# Design review: a nanobody against a Paenibacillaceae HTH LytTR-type domain-containing protein

Target sequence: MAGLAVQTRDLYEDFEVERDILFFKLGSHGQVSFHGQNYNLKKRMSADEVQTLTRHASFVRLKSDCYVNAGKVSSIEDDRLYFGAKDAKSLTVSKRQQQLVRERMGR

Starting nanobody (VHH) sequence: QVQLQESGGGLVQAGGSLRLSCAASGSFDVIIEMGWYRQAPGKLRELVAAITGGGSTYYADSVKGRFTISRDNAKNTVYLQMNSLKAEDTAVYYCNALIMRSGDFYDYWGQGTQVTVSS

Computed backbone of the complex, before any changes:
């Protein structure tokens, strides 16, 4: 079963949330910010779309508004999650958040 | 508004079992995630188990194989079945719900229920 496919207004980008998204953040007015390897996309999502988003087991909630794809984390160093080379995107995380991610990596 | 009502805590001997319940009531469009956190004296609050609206579950390593989270969508209730309890499971257990209501996201907490495991 494929994950949620999010269509963008840019005809240039199509993606699958589980396959392509590193982390997403919940914003106001139903907006969700999806962070891919080389792009960010904001999309206003309906309740049904958000509910579908919650089916992705690889995402770990770090805080009230941020979910990270544990399957995309390549390393955890200096209180940051990395999703590739050290120049790639990263997220600052507390020691407790780091442990939560480690418990979900490879599991 | 949304209210979370926890129940099921108490005193139990090591090796025993307890079942916690948390019922969500009020006005909301979707439950994104519900879960259980715990806080022992002198320690930071930690995630124990969570279940998303789509049915995906998570367990902390310290409870895997002993605890089971489940939900009843018709009642908007999440359960934590706690088996093979150990003294280190002693804590206040808090229910948490992340919900969407009228297009916005909200994070609600219960008042907590005490679980005490005697040796």

The site on this HTH LytTR-type domain-containing protein spans helices, strands and loops. In the starting design, the binder's CDR1 and CDR2 meet the target helix bearing A47, V50, Q51 and T54. CDR3 covers target strand residues L26, R61 and Y67 and reaches the loop at H29 and G30, while the framework and CDR2 touch a helical stretch around target L100 and E103. Numbering is sequential along each chain and follows no antibody scheme.

All structures and binding outcomes here are computed predictions, with no measurements behind them. Each trial makes a substitution in the parent sequence, meaning the best design so far, and is judged against it.

## 1. L98→P

Binder L98, in CDR3, rests against target R61 and Y67. With proline in its place, the mutant is classified as strongly affinity-reducing in the prediction. No reliable bound arrangement emerges. Proline shortens the side chain's reach and removes a backbone NH, and either change could unsettle the base of the loop.

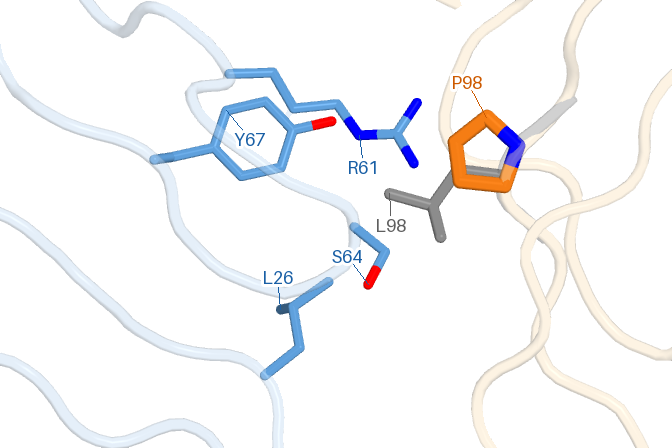
L98→P overlaid on the parent's pose, with the old side chain gray, the new one orange, and target L26, R61, S64 and Y67 blue. Only one of the repeated predictions is pictured each time, with dashes for its possible hydrogen bonds; the discussion ignores those that don't recur across predictions.

## 2. L98→E

Glutamate replaces the same leucine beside target R61 and Y67. The variant is expected to show much weaker binding than the parent sequence. It cannot be placed on the target with confidence. Although glutamate could in principle pair with arginine, the cost of burying a charge where leucine sat probably outweighs that attraction.

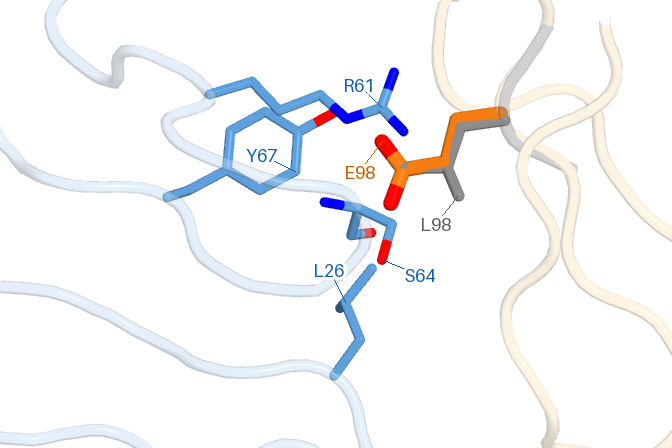
L98→E overlaid on the parent's pose, with target L26, R61, S64 and Y67.

## 3. I99→V

Binder I99, in CDR3, has no consistent contact with the target, and valine trims it by one carbon. The predicted verdict is a greatly improved binder, and I99→V joins the parent sequence.

V99 makes no consistent contact either, but the interface shifts elsewhere. Binder V30 now touches target V50, binder L98 reaches target L26, and framework E46 forms a salt bridge with target R96. Binder Y58 loses its hydrogen bond to target E103, and binder F105 leaves target G27. The benefit appears indirect, perhaps because CDR3 settles differently around the smaller side chain.

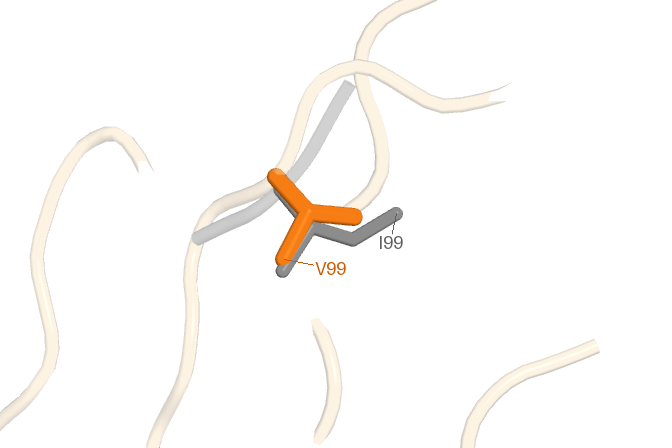
I99→V, with no target residue near enough to be drawn.

## 4. L98→V

Binder L98, now touching target L26, R61 and Y67, becomes valine. The variant's predicted engagement with the target fades sharply. Modelling yields no dependable complex. Valine is still hydrophobic, but it is shorter and branches closer to the backbone, which suggests that leucine's reach and shape matter here.

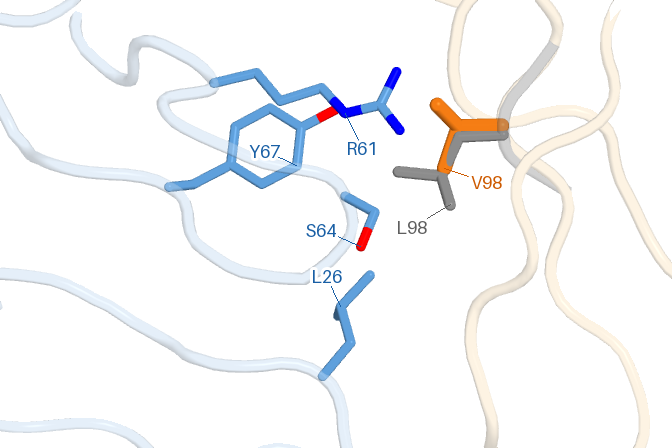
L98→V overlaid on the parent's pose, with target L26, R61, S64 and Y67.

## 5. I31→S

Binder I31, in CDR1, only grazes target T54. In terms of predicted binding, serine here makes the binder far inferior to the parent sequence.

S31 makes a backbone hydrogen bond to target Q51. Binder S56 gains contact with target R55 and a hydrogen bond to the target backbone at A57, and binder Y58 regains its bond to target E103. However, binder V30 and I32 lose their packing on target V50 and T54 respectively, and the salt bridge from binder E46 to target R96 disappears. I31 may support the shape of CDR1, and the added hydrogen bonds apparently do not repay the losses.

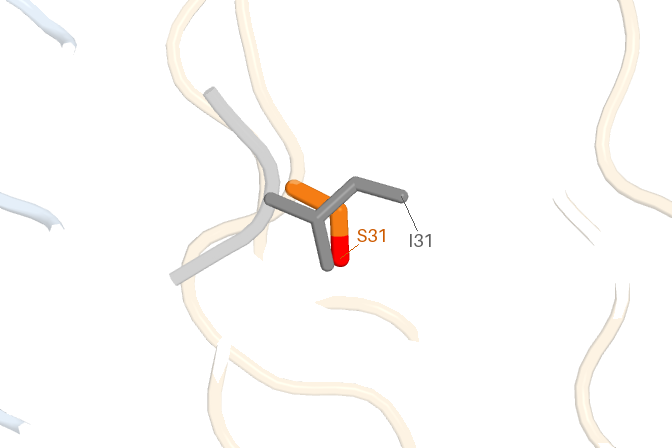
I31→S, with no target residue within drawing range.

## 6. N96→Y

Binder N96, at the start of CDR3, hydrogen-bonds to target R61. The tyrosine mutant's computed classification is strongly affinity-reducing. Its position on the target is uncertain. A large aromatic ring probably cannot fit where the compact amide meets the arginine.

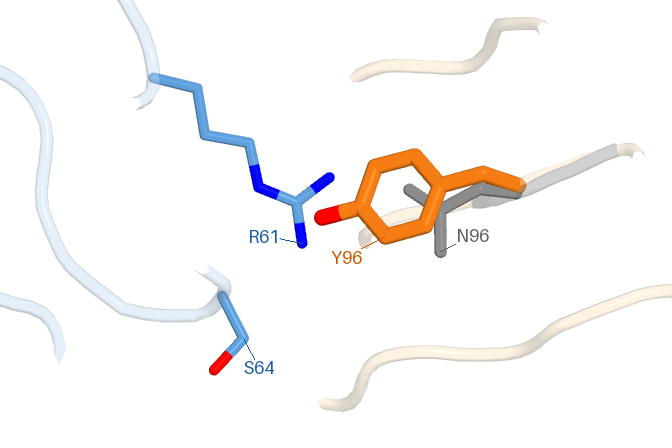
N96→Y overlaid on the parent's pose, with target R61 and S64.

## 7. Y58→E

Binder Y58, in CDR2, lies against target R104. The glutamate variant is predicted to bind much more weakly than the parent sequence. No trustworthy complex results, so nothing supports a new salt bridge to R104. Losing the broad ring and bringing a negative charge near target E103 may both contribute.

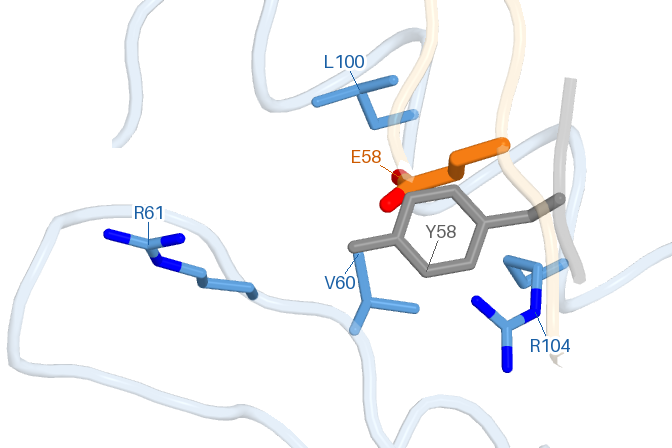
Y58→E, with target V60, R61, L100 and R104.

## 8. L98→Y

Tyrosine replaces binder L98 amid target L26, R61 and Y67. The predicted verdict is a severely impaired binder. The variant finds no well-defined placement, plausibly because the ring crowds its neighbours. Together with proline, glutamate and valine, this points to a space closely matched to leucine.

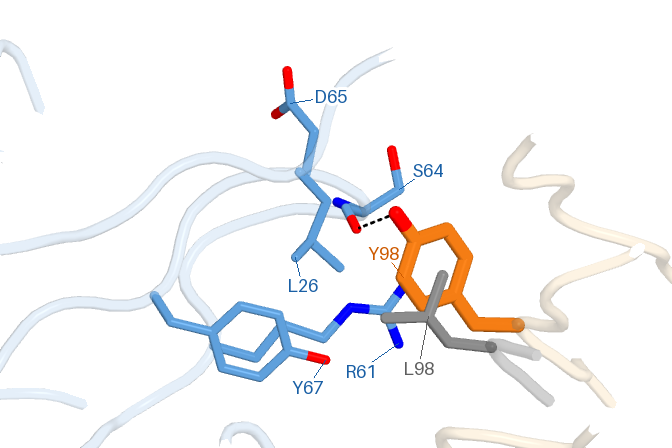
L98→Y, with target L26, R61, S64, D65 and Y67.

## 9. F105→L

Binder F105, in CDR3, nestles against target L26, G30, V32 and V50. With leucine there, engagement with the target is expected to fall steeply. New contacts cannot be assigned reliably. This largely nonpolar patch seems to need the size and flat face of the ring, which leucine lacks.

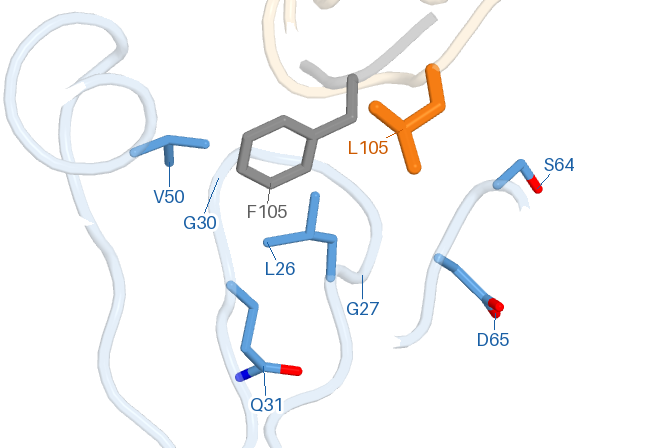
F105→L, with target residues including L26, G27, G30 and V50.

## 10. G54→Q

Binder G54, in CDR2, hydrogen-bonds through its backbone to target T54. For modelled binding, G54→Q leaves the binder far inferior to the parent sequence. No convincing bound structure appears. Glycine permits close approach and unusual backbone angles, and glutamine may interfere with either.

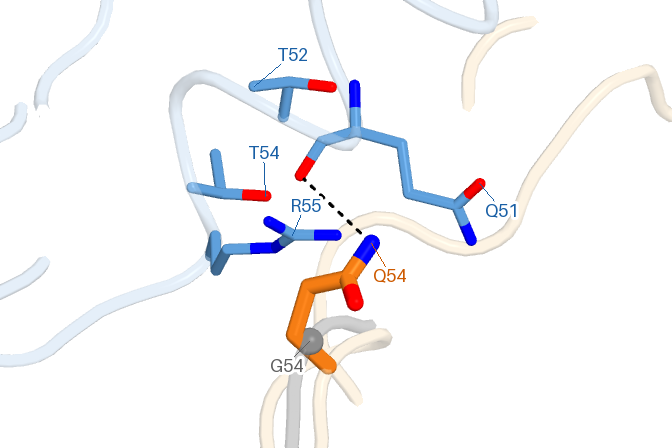
G54→Q, with target Q51, T52, T54 and R55.

## 11. I32→T

Binder I32, in CDR1, presses on target helix residues V50 and T54. The threonine mutant is predicted to be strongly affinity-reducing. Its binding geometry is unresolved. Threonine keeps the branching but is smaller and more polar, so it likely covers this helix face poorly.

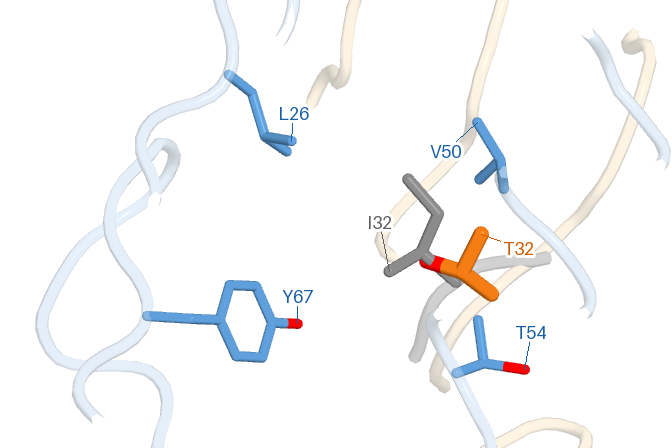
I32→T overlaid on the parent's pose, with target L26, V50, T54 and Y67.

## 12. G103→P

Binder G103, in CDR3, shares a backbone-to-backbone hydrogen bond with target G30. The proline variant is expected to show far weaker binding than the parent sequence. It has no dependable placement. With a rigid ring and no backbone NH, proline probably disrupts the turn that brings the two backbones together.

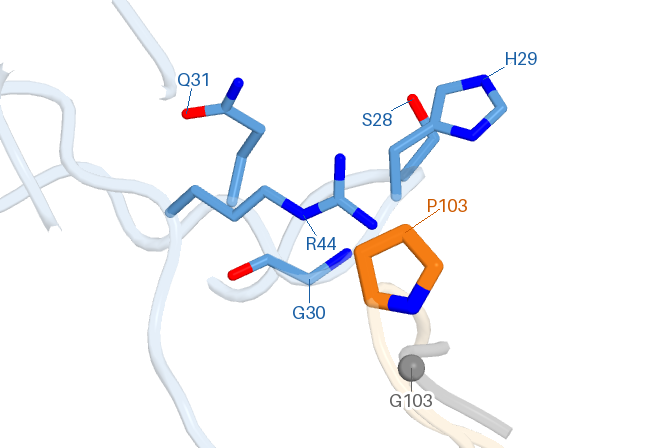
G103→P overlaid on the parent's pose, with target S28, H29, G30, Q31 and R44.

## 13. F105→K

Lysine replaces the binder's F105 ring against target L26, G30, V32 and V50. The computed verdict is a greatly impaired binder. No credible complex forms in the prediction. A flexible, charged chain is a poor match for a nonpolar patch, and the result, like that for leucine, suggests that the ring itself matters.

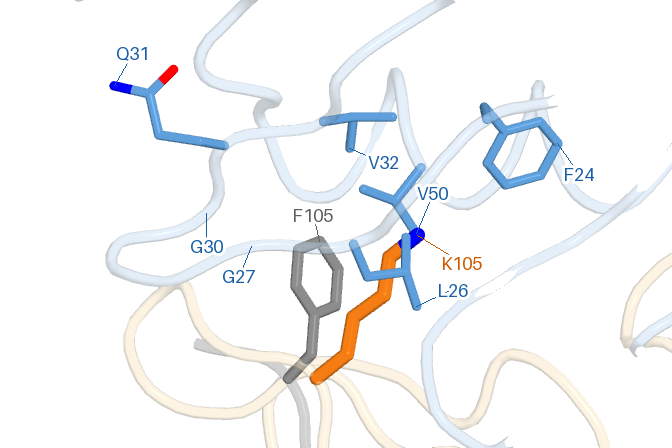
F105→K overlaid on the parent's pose, with target residues including L26, G30, V32 and V50.

## 14. D104→T

Binder D104, in CDR3, hydrogen-bonds to the backbone of target H29. The threonine variant's predicted engagement with the target drops markedly. Its contacts cannot be established. A branched, neutral side chain may fail to reproduce aspartate's geometry or charge beside this target loop.

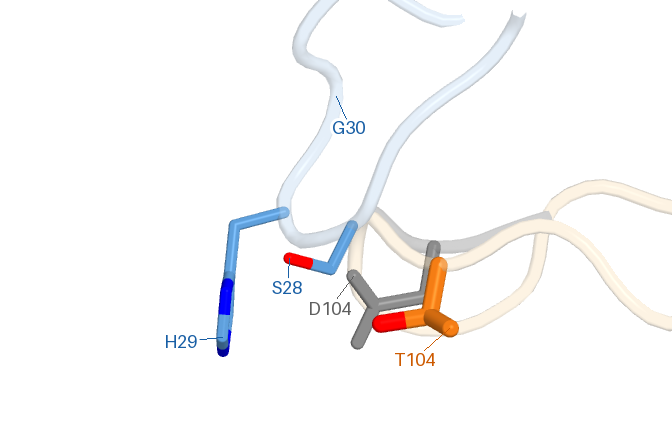
D104→T, with target S28, H29 and G30.

## 15. G54→S

Serine replaces binder G54, whose backbone bonds to target T54. In terms of binding, the substitution is predicted to make the binder far inferior to the parent sequence. The bound arrangement is again uncertain. Since small serine and larger glutamine both fare badly, this turn may need the absence of a side chain.

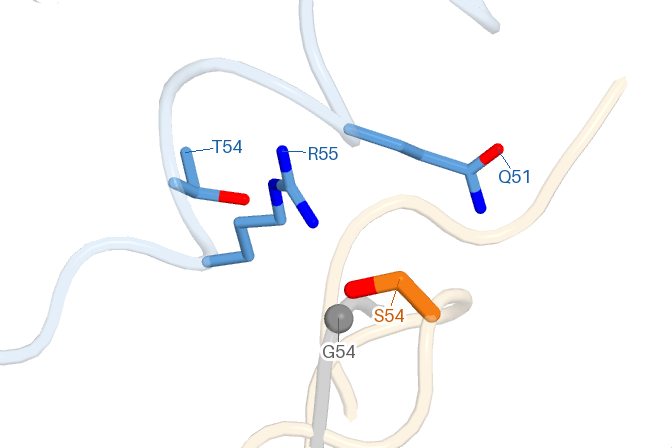
G54→S, with target Q51, T54 and R55.

## 16. N96→D

Aspartate puts a negative charge on binder N96, the hydrogen-bond partner of target R61. The predicted classification is strongly affinity-reducing. No reliable complex is obtained, despite the similar size. Binder E33 and D107 already sit by that arginine, so another acid may concentrate too much charge. With the tyrosine result, this suggests a position suited to a small, neutral amide.

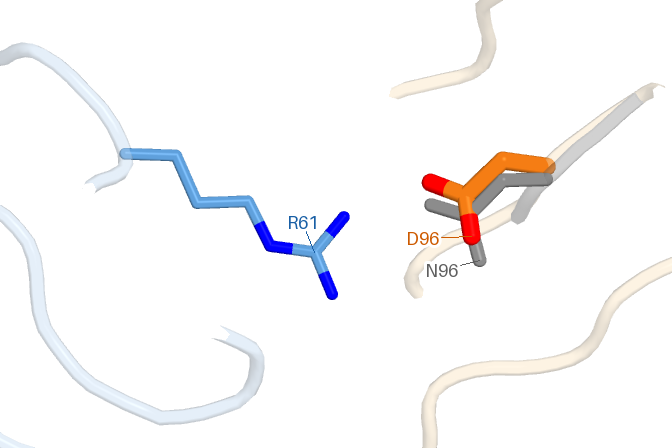
N96→D overlaid on the parent's pose, with target R61.

## 17. D104→N

Asparagine neutralizes binder D104, which bonds to the target backbone at H29. The variant is expected to bind much more weakly than the parent sequence. N104 nevertheless keeps that hydrogen bond, and binder Y58 regains its bond to target E103, so the contacts do not explain the loss. Both threonine and asparagine remove the negative charge, which makes charge a plausible common cause.

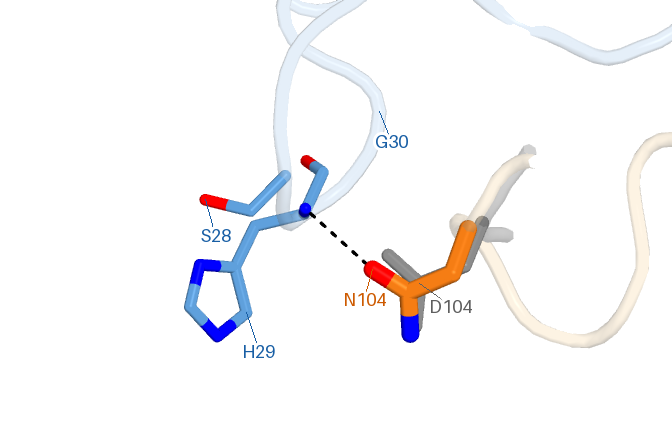
D104→N, with target S28, H29 and G30.

## 18. S56→I

Binder S56, in CDR2, sits against target A57. The predicted verdict for the isoleucine variant is an improved binder, and S56→I joins the parent sequence.

I56 keeps the contact with target A57. Elsewhere, framework D61 comes to touch target Q99, while binder Y58 leaves target R104. The larger nonpolar side chain may cover the alanine better, although the accompanying shifts could also contribute.

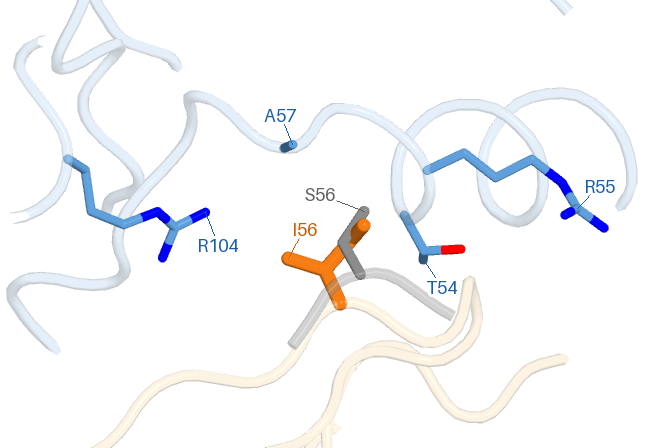
S56→I, with target T54, R55, A57 and R104.

## The resulting design

The best design carries I99→V and S56→I and is predicted to bind far better than the starting nanobody, with a confidently modelled interface.

Final sequence: QVQLQESGGGLVQAGGSLRLSCAASGSFDVIIEMGWYRQAPGKLRELVAAITGGGITYYADSVKGRFTISRDNAKNTVYLQMNSLKAEDTAVYYCNALVMRSGDFYDYWGQGTQVTVSS

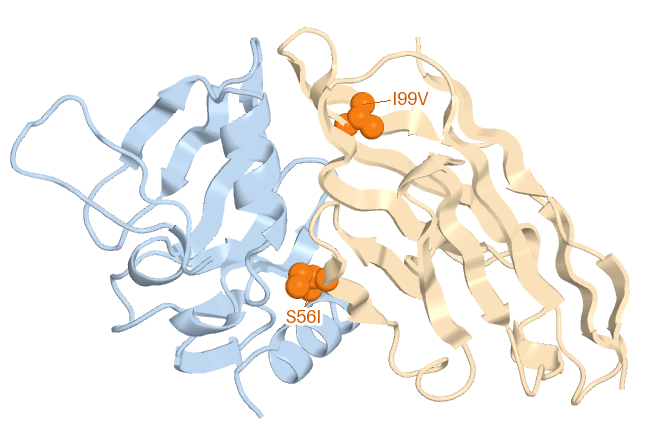
The whole final complex, with the target pale blue, the binder pale orange and the side chains that differ from the start as orange spheres.

## What this target wants from a binder

The predictions favor closely fitted nonpolar side chains at the centre of the interface. These are leucine at binder position 98 against target L26, R61 and Y67, phenylalanine at 105 against target L26, G30, V32 and V50, and isoleucine at 32 against target V50 and T54.

Around them, the predictions favor specific polar partners. Target R61 takes a hydrogen bond from neutral binder N96 and salt bridges from binder E33 and D107, though neither acid is tested by substitution. The target loop at H29 and G30 is best served by binder G103 and a charged D104, and target T54 by glycine at binder position 54.

The predicted gains come from positions with little or no direct contact: valine at binder position 99, which seems to act indirectly, and isoleucine at 56, beside target A57. Light contact is no guarantee of tolerance, however, since binder I31 and Y58 are strongly favored over serine and glutamate respectively.

The predictions argue against proline at binder positions 98 and 103, side chains at 54, changes of size or polarity in the nonpolar core, and acids added simply because a target arginine is nearby. They also caution against trading packing for extra hydrogen bonds, which can accompany much weaker predicted binding.